# Side-chain choices in a minibinder against a streptococcal Xre-family antitoxin

The target is the Xre-family antitoxin component of a Streptococcus toxin-antitoxin system, and the chain used here may be a single domain of it.

Target sequence: MLNKNNRIITPAVTSAADTLAELLAYHHINQGDFAERIGVSQKHVSDLLNRKKFLTADLAVRVEQVTGLSAEFLLRLDIAYKLAHHKENDSGHSDKFLQAYDWVV

The binder is a helical miniprotein of 89 residues.

Starting sequence: SRPVVMAIAELLEKMGVSEENLEKIRGAETLPGLLIRAHVIIKDSPIPSVDESIQMTKDALKNADPDDVFLIIALELVLMTLEEKKAAQ

Folding the sequences together gives this model.
């Protein structure tokens, strides 16, 4: 777990993709069947599971209807995932700008 | 993640989840695996008091170490699933 002193707030967290991959594995659902049920291509499902794409609100609602996993929960997982990985990937630029306003201390 | 799995299993045990289903929880090896097992088991299990279970989960969230991100995620999943279960009654 990365500590707070390095401005890396959290370790790697679970994405909606990780949770969906586990759901499909738990129930032995293939990607083609899942794609058909939520109305997208199998390539789109593969892209979601490999984090090349992220859920939109519309697709998250469709996933909830098919699986029972809350759309809100899945989208919250992706928000946390994106923030954690953004901070890991973007640390090299902070000393050239990003001067905080005085109230931030 | 082993401590988070055991914490969730203990919570679900207090809710009255069967030992057979608790073993499925204890068998989780990853956070996503734990989340899916908890979601399925809560939805499919008879929970004697969903209201008391919701309160137990809220109390656990209040007492959780704010830096224990994995535990907080798992507890939020449990809470949301219980609230969905309550709404379906």
């Amino acid at each position: 777990m990365l500590n707070k002193n390095n401005r890396i707030i959290t370790p790697a967290v679970t994405s909606a993709a990780d949770t969906l991959a586990e759901l499909l594995a738990y129930h032995h659902i293939n990607q083609g069947d899942f794609a058909e049920r939520i109305g997208v291509s199998q390539k789109h499902v593969s892209d979601l599971l490999n984090r090349k794409k992220f859920l939109t609100a519309d697709l998250a609602v469709r996933v909830e209807q098919v699986t029972g996993l809350s759309a809100e929960f899945l989208l919250r997982l992706d928000i946390a995932y994106k923030l954690a990985h953004h901070k890991e990937n973007d640390s090299g630029h902070s000393d050239k700008f990003l001067q905080a306003y005085d109230w931030v201390v | 993640s082993r401590p988070v799995v055991m914490a969730i299993a203990e919570l679900l045990e207090k809710m009255g989840v069967s030992e057979e289903n608790l073993e499925k929880i204890r068998g989780a090896e990853t956070l996503p695996g734990l989340l899916i097992r908890a979601h399925v088991i809560i939805k499919d299990s008879p929970i004697p008091s969903v209201d008391e279970s919701i309160q137990m989960t809220k109390d656990a969230l209040k007492n959780a170490d704010p830096d224990d991100v994995f535990l907080i995620i798992a507890l939020e999943l449990v809470l949301m699933t219980l609230e969905e279960k309550k709404a379906a009654q």

The site draws on two stretches of the target. One runs from a loop (Ala12, Val13, Thr14) into a helical surface bearing Asp18, Thr19, Glu22, Leu23, Tyr26 and His27. The other includes Thr67, a loop (Gly68, Leu69, Ser70) and the helical residues Phe73, Arg76 and Leu77. The binder faces this mixture of nonpolar and charged groups with its helices 3 and 5.

All structures and outcomes below are computed, so the verdicts reflect predictions rather than measured affinities. Each round is compared with the parent sequence, meaning the best design up to that point.

## Round 1: I36F/L77W/E84Y

Judged against the parent sequence, the I36F/L77W/E84Y variant's predicted hold on the target is looser. In the parent, binder Ile36 on helix 3 nestles among target Thr19, Glu22, Leu23, Tyr26 and Leu69. On helix 5, Leu77 rests against target Phe73, and Glu84 just brushes target Gly68 and Ser70.

The variant cannot be placed reliably on the target. Three new aromatic rings may crowd the interface, but their effects cannot be separated.

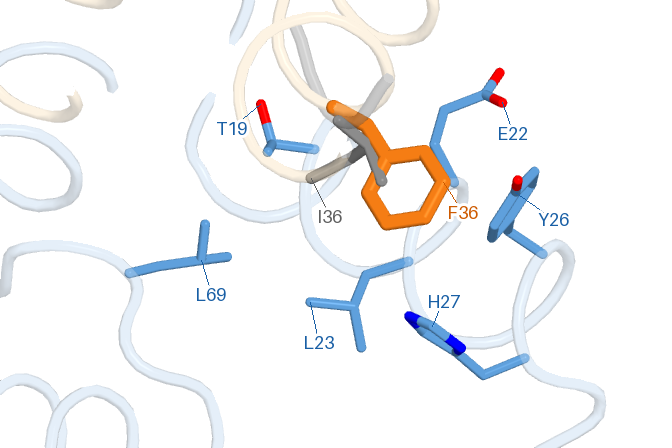
I36F is shown with the old side chain in gray, the new one in orange, and target Thr19, Glu22, Leu23, Tyr26, His27 and Leu69 in blue. Dashes in these pictures mark polar contacts in a single prediction; only those that persist from model to model count as bonds in the text.

## Round 2: M80W

With M80W, interaction with the target is predicted to be disfavoured. Binder Met80, on helix 5, lies against target Glu72 and Phe73, whereas the tryptophan variant has no dependable binding geometry. Methionine can bend around its neighbours, and a rigid indole probably needs more room than this spot offers.

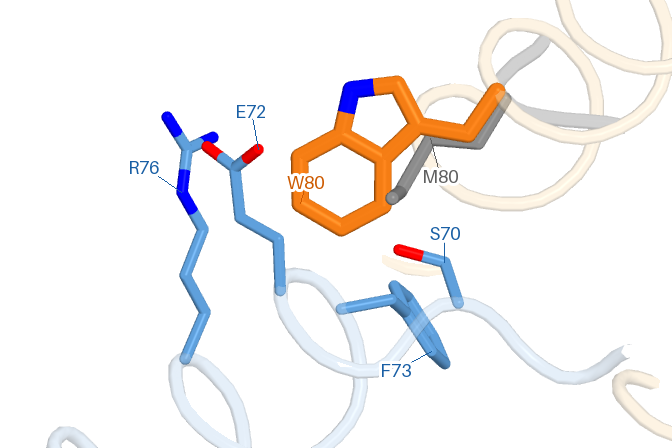
M80W is shown beside target Ser70, Glu72, Phe73 and Arg76.

## Round 3: I36Y

The I36Y variant's modelled grip on the target is far looser than before. Binder Ile36 is hemmed in by target residues including Leu23, Tyr26 and Leu69, and with tyrosine there no convincing complex emerges. The likely problem is fitting a large ring and its hydroxyl into a confined, largely nonpolar space. This makes Phe36 a reasonable suspect in round 1 too.

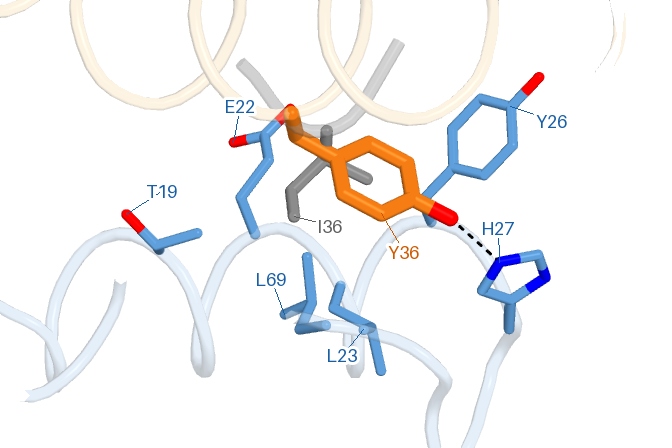
I36Y is shown among target Thr19, Glu22, Leu23, Tyr26, His27 and Leu69.

## Round 4: G33Y/L77A/M80A

In this binder, G33Y/L77A/M80A is predicted to reduce binding sharply. Gly33 on helix 3 only grazes target Glu22, while binder Leu77 and Met80 both cover target Phe73. The variant's placement is uncertain. Two alanines would remove much of the nonpolar surface meeting that ring, although the added tyrosine could also be responsible.

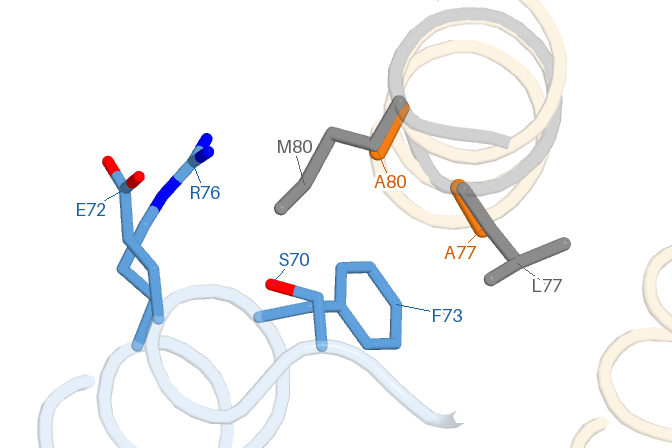
M80A and L77A, overlaid on the earlier design's pose, are shown with target Ser70, Glu72, Phe73 and Arg76.

## Round 5: P32K/L77F

Compared with the parent sequence, P32K/L77F has a much looser computed hold. Binder Pro32 on helix 3 fits against target Thr14, Asp18 and Glu22, and binder Leu77 meets target Phe73. Lysine looks attractive beside two acidic residues, yet the variant has no trustworthy bound arrangement. Losing proline's compact ring may outweigh any charge attraction, or phenylalanine may fit poorly at binder position 77.

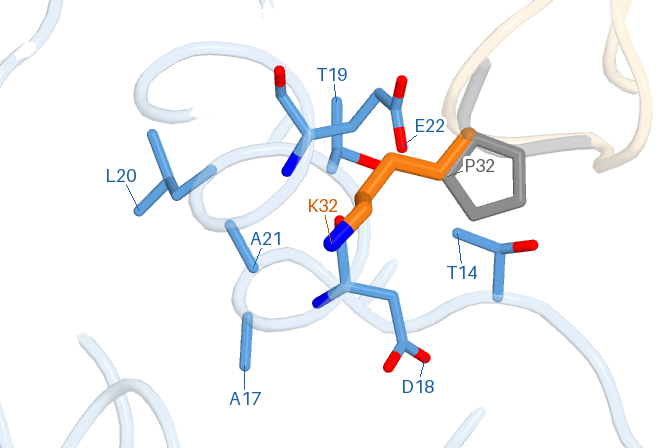
P32K, overlaid on the earlier design's pose, is shown with target residues including Thr14, Asp18 and Glu22.

## Round 6: K24R/L77V

Under K24R/L77V, interaction with the target is expected to be disfavoured. Binder Lys24, on helix 2, scarcely reaches target Tyr26, and arginine preserves its charge. Valine shortens the binder side chain that meets target Phe73. Lost reach is the more natural explanation, but the substitutions come together and the variant's contacts cannot be assigned reliably.

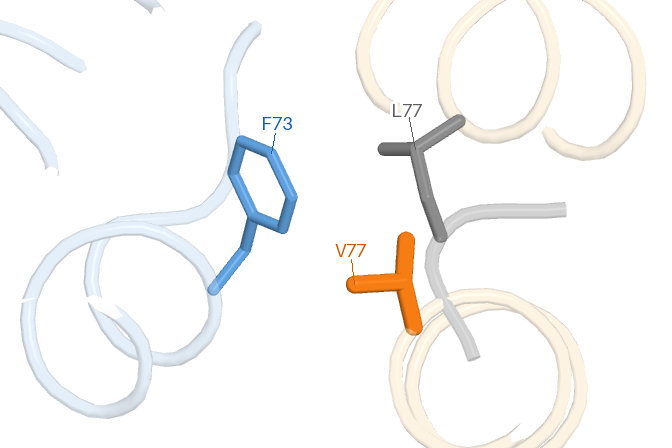
L77V is shown opposite target Phe73.

## Round 7: G33R

The G33R variant's predicted grip is about as tight as before, so the parent sequence stays. Where binder Gly33 hardly meets target Glu22, arginine lies along it and forms a salt bridge. Binder Phe70 also picks up target Val13, but binder Pro32 loses its contact with target Glu22. The gains and the loss may cancel, and a salt bridge must also repay the cost of stripping water from its charges.

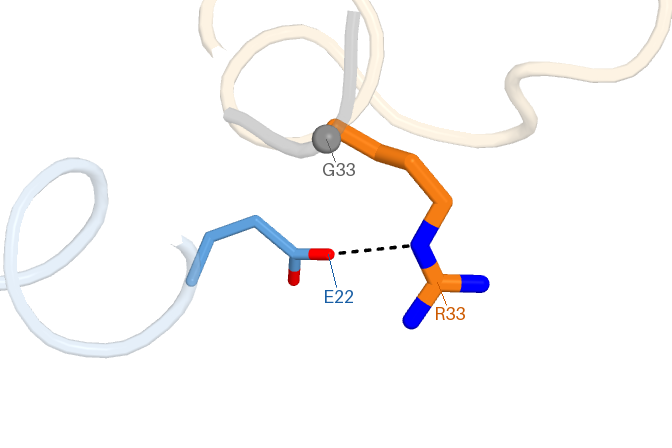
G33R is shown next to target Glu22.

## Round 8: G33Q

In this binder, G33Q boosts predicted binding. Binder Gln33 settles against target Glu22, this time with no contact lost elsewhere. Glutamine plausibly adds a polar surface compatible with the carboxylate without disturbing its neighbours. It also favours a helix more than glycine does, though so does arginine, so that cannot be the whole explanation. G33Q is carried forward into the parent sequence.

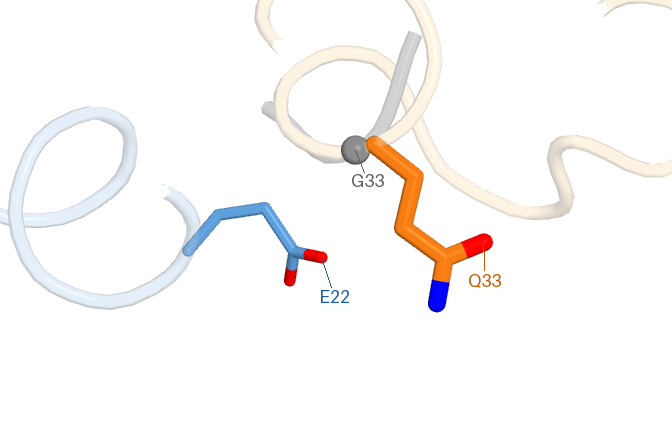
G33Q is shown next to target Glu22.

## Round 9: Q33L/E76Q

Against the new parent sequence, the Q33L/E76Q variant's modelled hold is far looser. Leucine replaces the binder amide beside target Glu22 with hydrocarbon. On helix 5, E76Q removes the charge with which binder Glu76 forms a salt bridge to target Arg76. No well-defined complex results, and the loss of either polar match could be the cause.

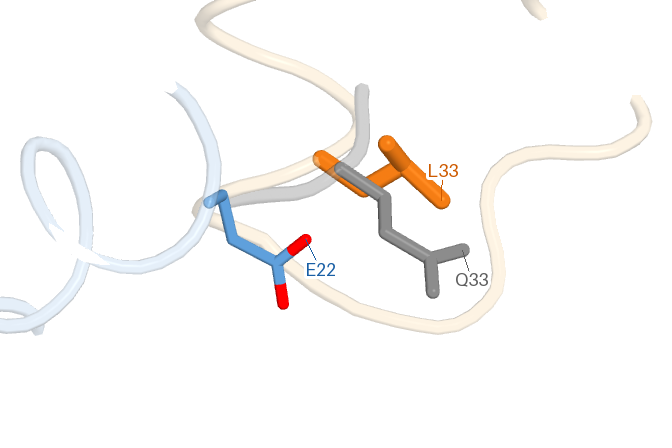
Q33L is shown with target Glu22.

## Round 10: I73T/L77M/M80S

With I73T/L77M/M80S, interaction with the target is predicted to be favoured. All three substitutions lie on helix 5. Binder Thr73 keeps isoleucine's contact with target Phe73 but gives up target Leu77. Binder Met77 reaches target Leu69 as well as Phe73. Binder Ser80 only skims target Ser70, where methionine lay across target Ser70, Glu72 and Phe73.

Elsewhere, binder Glu76 now leans on target Phe73, and binder Glu84 on target Gly68. Trimming two side chains may let the helix settle while the flexible methionine extends across the nonpolar patch. The credit belongs to the set, and all three enter the parent sequence.

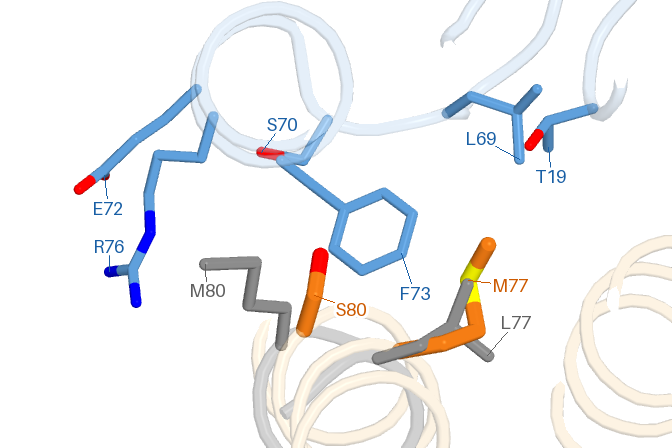
L77M and M80S are shown with target Thr19, Leu69, Ser70, Glu72, Phe73 and Arg76.

## Round 11: P32I/R37V/F70S

The P32I/R37V/F70S variant's computed grip is much looser than before. In the parent, binder Pro32 meets target Thr14, Asp18 and Glu22, binder Arg37 lightly touches target Tyr26, and binder Phe70 covers target Ala12. The variant finds no reliable position. Replacing the proline or removing the aromatic ring seems likelier to matter than changing the marginal arginine, though none is tested alone.

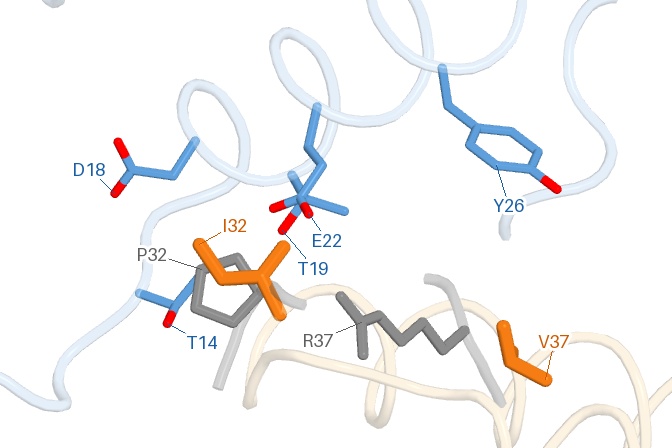
P32I and R37V are shown with target Thr14, Asp18, Thr19, Glu22 and Tyr26.

## Round 12: I36V/E84G

In this binder, I36V/E84G is expected to boost binding. Binder Val36 keeps target Glu22, Leu23 and Tyr26 but no longer reaches Thr19 or Leu69. Binder Gly84 has no persistent partner, whereas glutamate touched target Gly68.

Contacts are only lost, so they do not explain the gain. Perhaps valine eases a tight fit, or removing glutamate avoids holding a charge against the target loop. Both substitutions join the parent sequence.

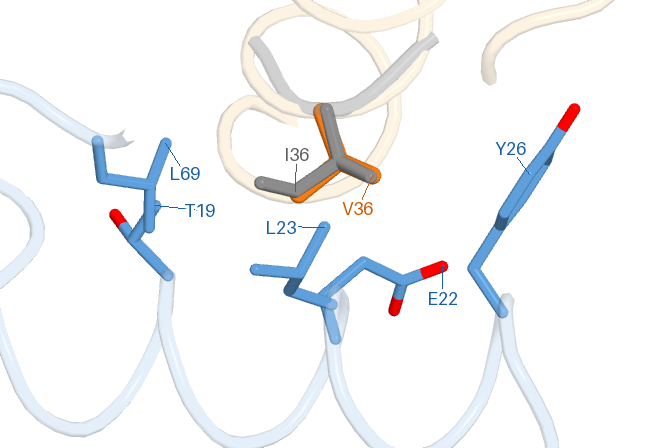
I36V is shown among target Thr19, Glu22, Leu23, Tyr26 and Leu69.

## Round 13: P32Y/L35Y/T73I

Relative to the parent sequence, P32Y/L35Y/T73I has a far looser predicted hold. Binder Tyr32 adds target Thr14 and Thr19 to proline's Asp18 and Glu22. Binder Tyr35 and Ile73 each retain target Phe73 and add target Leu77.

Meanwhile, binder Leu31 loses target Thr14, binder Gln33 loses target Glu22, and binder Glu76 comes away from target Phe73. The larger side chains may gain their own contacts by propping the rest of the interface apart.

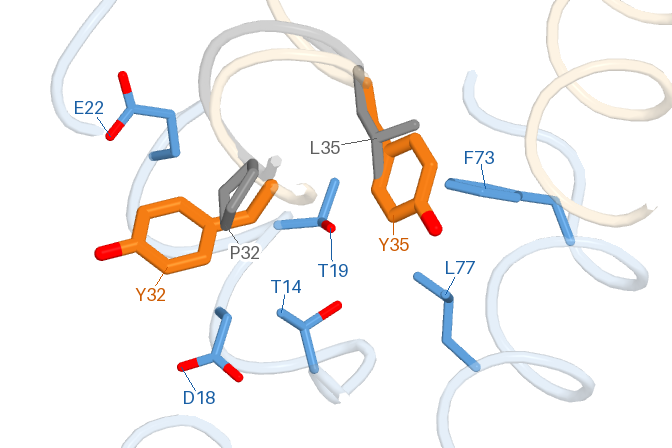
P32Y and L35Y are shown with target Thr14, Asp18, Thr19, Glu22, Phe73 and Leu77.

## Round 14: F70W/E76S/M77Y

Under F70W/E76S/M77Y, the modelled interaction is strongly disfavoured. Binder Trp70 trades phenylalanine's contact with target Ala12 for glancing touches on target Thr10, Pro11 and Val13. Binder Ser76 loses the salt bridge to target Arg76 and hardly reaches target Phe73. Binder Tyr77 keeps methionine's partners, target Leu69 and Phe73. The visible losses point to the first two substitutions, without clearing the third.

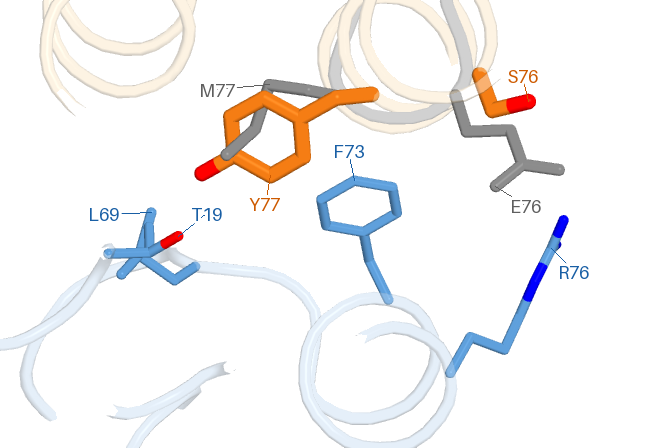
M77Y and E76S are shown with target Thr19, Leu69, Phe73 and Arg76.

## Round 15: M77S

The M77S variant's grip is predicted to be looser than before. Binder Ser77 still meets target Phe73 but falls short of target Leu69. Because this substitution comes alone, it is good evidence that methionine contributes, probably by spanning both hydrophobic residues in a way a short, polar side chain cannot.

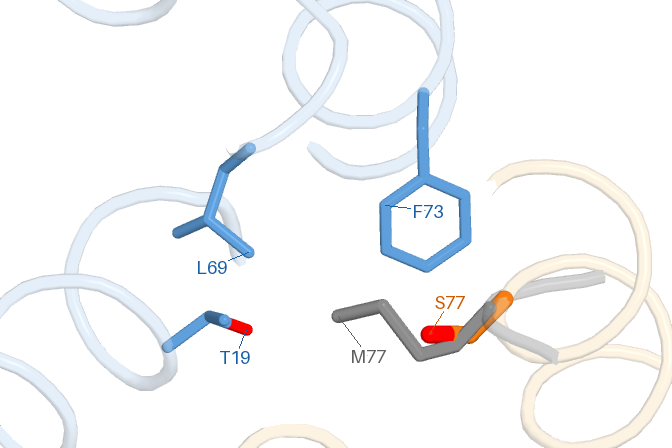
M77S is shown with target Thr19, Leu69 and Phe73.

## Round 16: V36Y/H39L

In this binder, V36Y/H39L greatly reduces computed binding. In the parent, binder Val36 sits against target Glu22, Leu23 and Tyr26, and binder His39, a turn further along helix 3, lies on target Gly68 and Leu69. How the variant would sit is unresolved. Tyrosine at binder position 36 is damaging by itself in round 3, so crowding could suffice here, leaving the effect of H39L unknown.

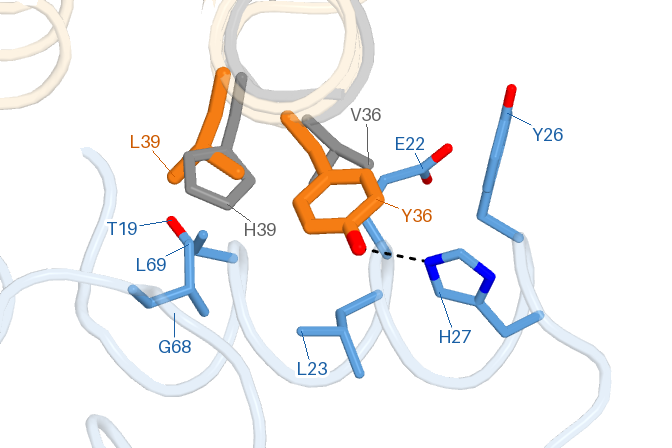
V36Y and H39L are shown with target residues including Glu22, Leu23, Tyr26, Gly68 and Leu69.

## Round 17: H39N/E76D/S80R

Measured by prediction against the parent sequence, the H39N/E76D/S80R variant's hold is looser. Binder Asn39 keeps target Leu69 but loses Gly68. Binder Asp76 still touches target Phe73 but forms no salt bridge with target Arg76, presumably because it is a methylene shorter than glutamate.

Binder Arg80, unlike the marginally engaged serine, lies against target Glu72 and Phe73 and pairs with the Glu72 carboxylate. It also brings positive charge close to target Arg76, which may offset that gain.

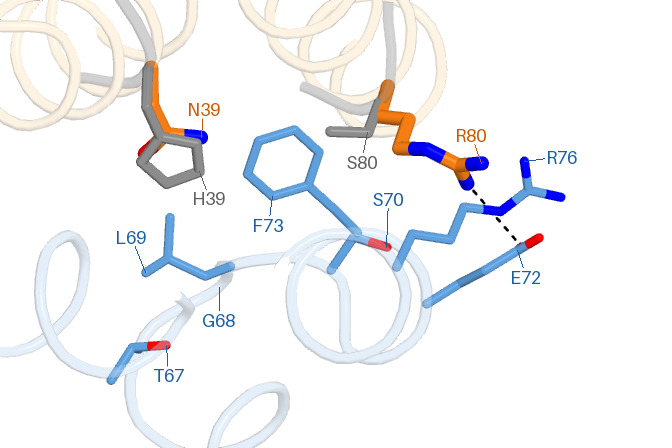
S80R and H39N are shown with target residues including Gly68, Leu69, Glu72, Phe73 and Arg76.

## Round 18: L31G/S80R

With L31G/S80R, interaction is expected to be disfavoured. Glycine removes binder Leu31's contact with target Thr14, and binder Leu35 loses target Phe73. Binder Arg80 rests on target Ser70 and again bridges to target Glu72 while approaching target Arg76. Repulsion is a plausible factor in both arginine variants, but the lost packing, or a more flexible helix 3, could equally explain this one.

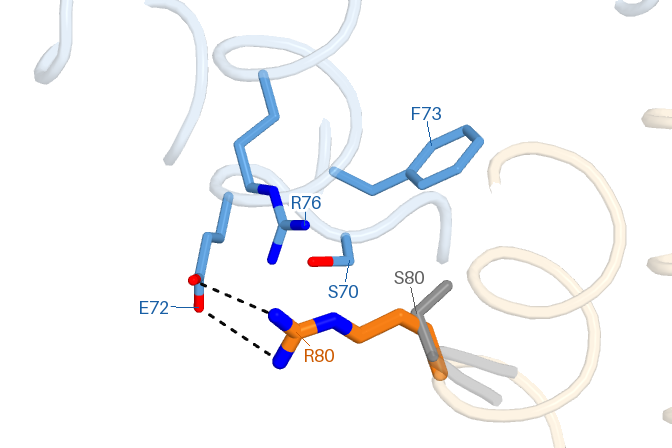
S80R is shown with target Ser70, Glu72, Phe73 and Arg76.

## Round 19: P32R/F70I/E76I

The P32R/F70I/E76I variant's modelled grip is far looser than before. It replaces binder Pro32 beside target Asp18 and Glu22, binder Phe70 over target Ala12, and binder Glu76 against target Phe73 and Arg76. No credible bound arrangement remains to inspect. Isoleucine cannot supply the salt bridge, but any of the three substitutions may contribute.

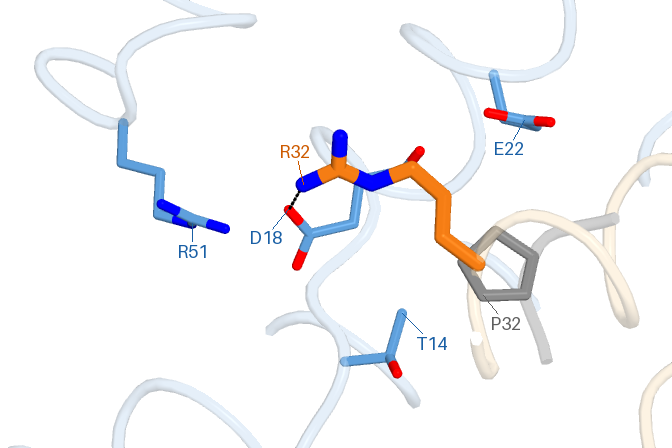
P32R is shown with target Thr14, Asp18, Glu22 and Arg51.

## The best design and what the target wants

The best design overall comes from round 12 and carries G33Q/I36V/I73T/L77M/M80S/E84G. Its predicted binding is far better than that of the starting sequence, and its interface is modelled with confidence.

Final sequence: SRPVVMAIAELLEKMGVSEENLEKIRGAETLPQLLVRAHVIIKDSPIPSVDESIQMTKDALKNADPDDVFLITALEMVLSTLEGKKAAQ

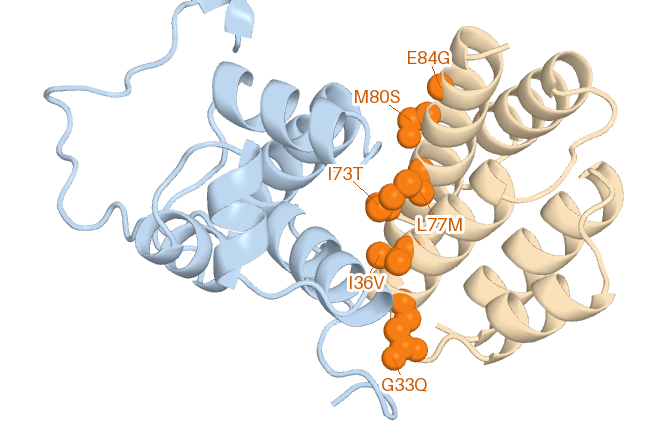
The final complex is shown with the target in pale blue, the binder in pale orange, and side chains that differ from the start as orange spheres.

On binder helix 3, the predictions favour a compact nonpolar residue such as valine at position 36, facing target Leu23 and Tyr26, and glutamine at 33, beside target Glu22. Binder Leu31, Pro32, Leu35, His39 and Val40 complete this face. Every variant replacing Pro32 fares far worse, though always with other substitutions present.

On helix 5, they favour a long, flexible hydrophobic side chain at 77, with methionine spanning target Leu69 and Phe73. With less direct support, they also favour glutamate at 76 to reach target Arg76, phenylalanine at 70 over target Ala12, and small residues at binder positions 73, 80 and 84. Binder Val69 adds a contact with target Val13.

The predictions argue against aromatic bulk at binder positions 36 and 80, against shortening 77, and more tentatively against giving up binder Glu76 or placing positive charge near target Arg76. Extra contacts are no guarantee of better predicted binding here, so check what a larger side chain costs its neighbours.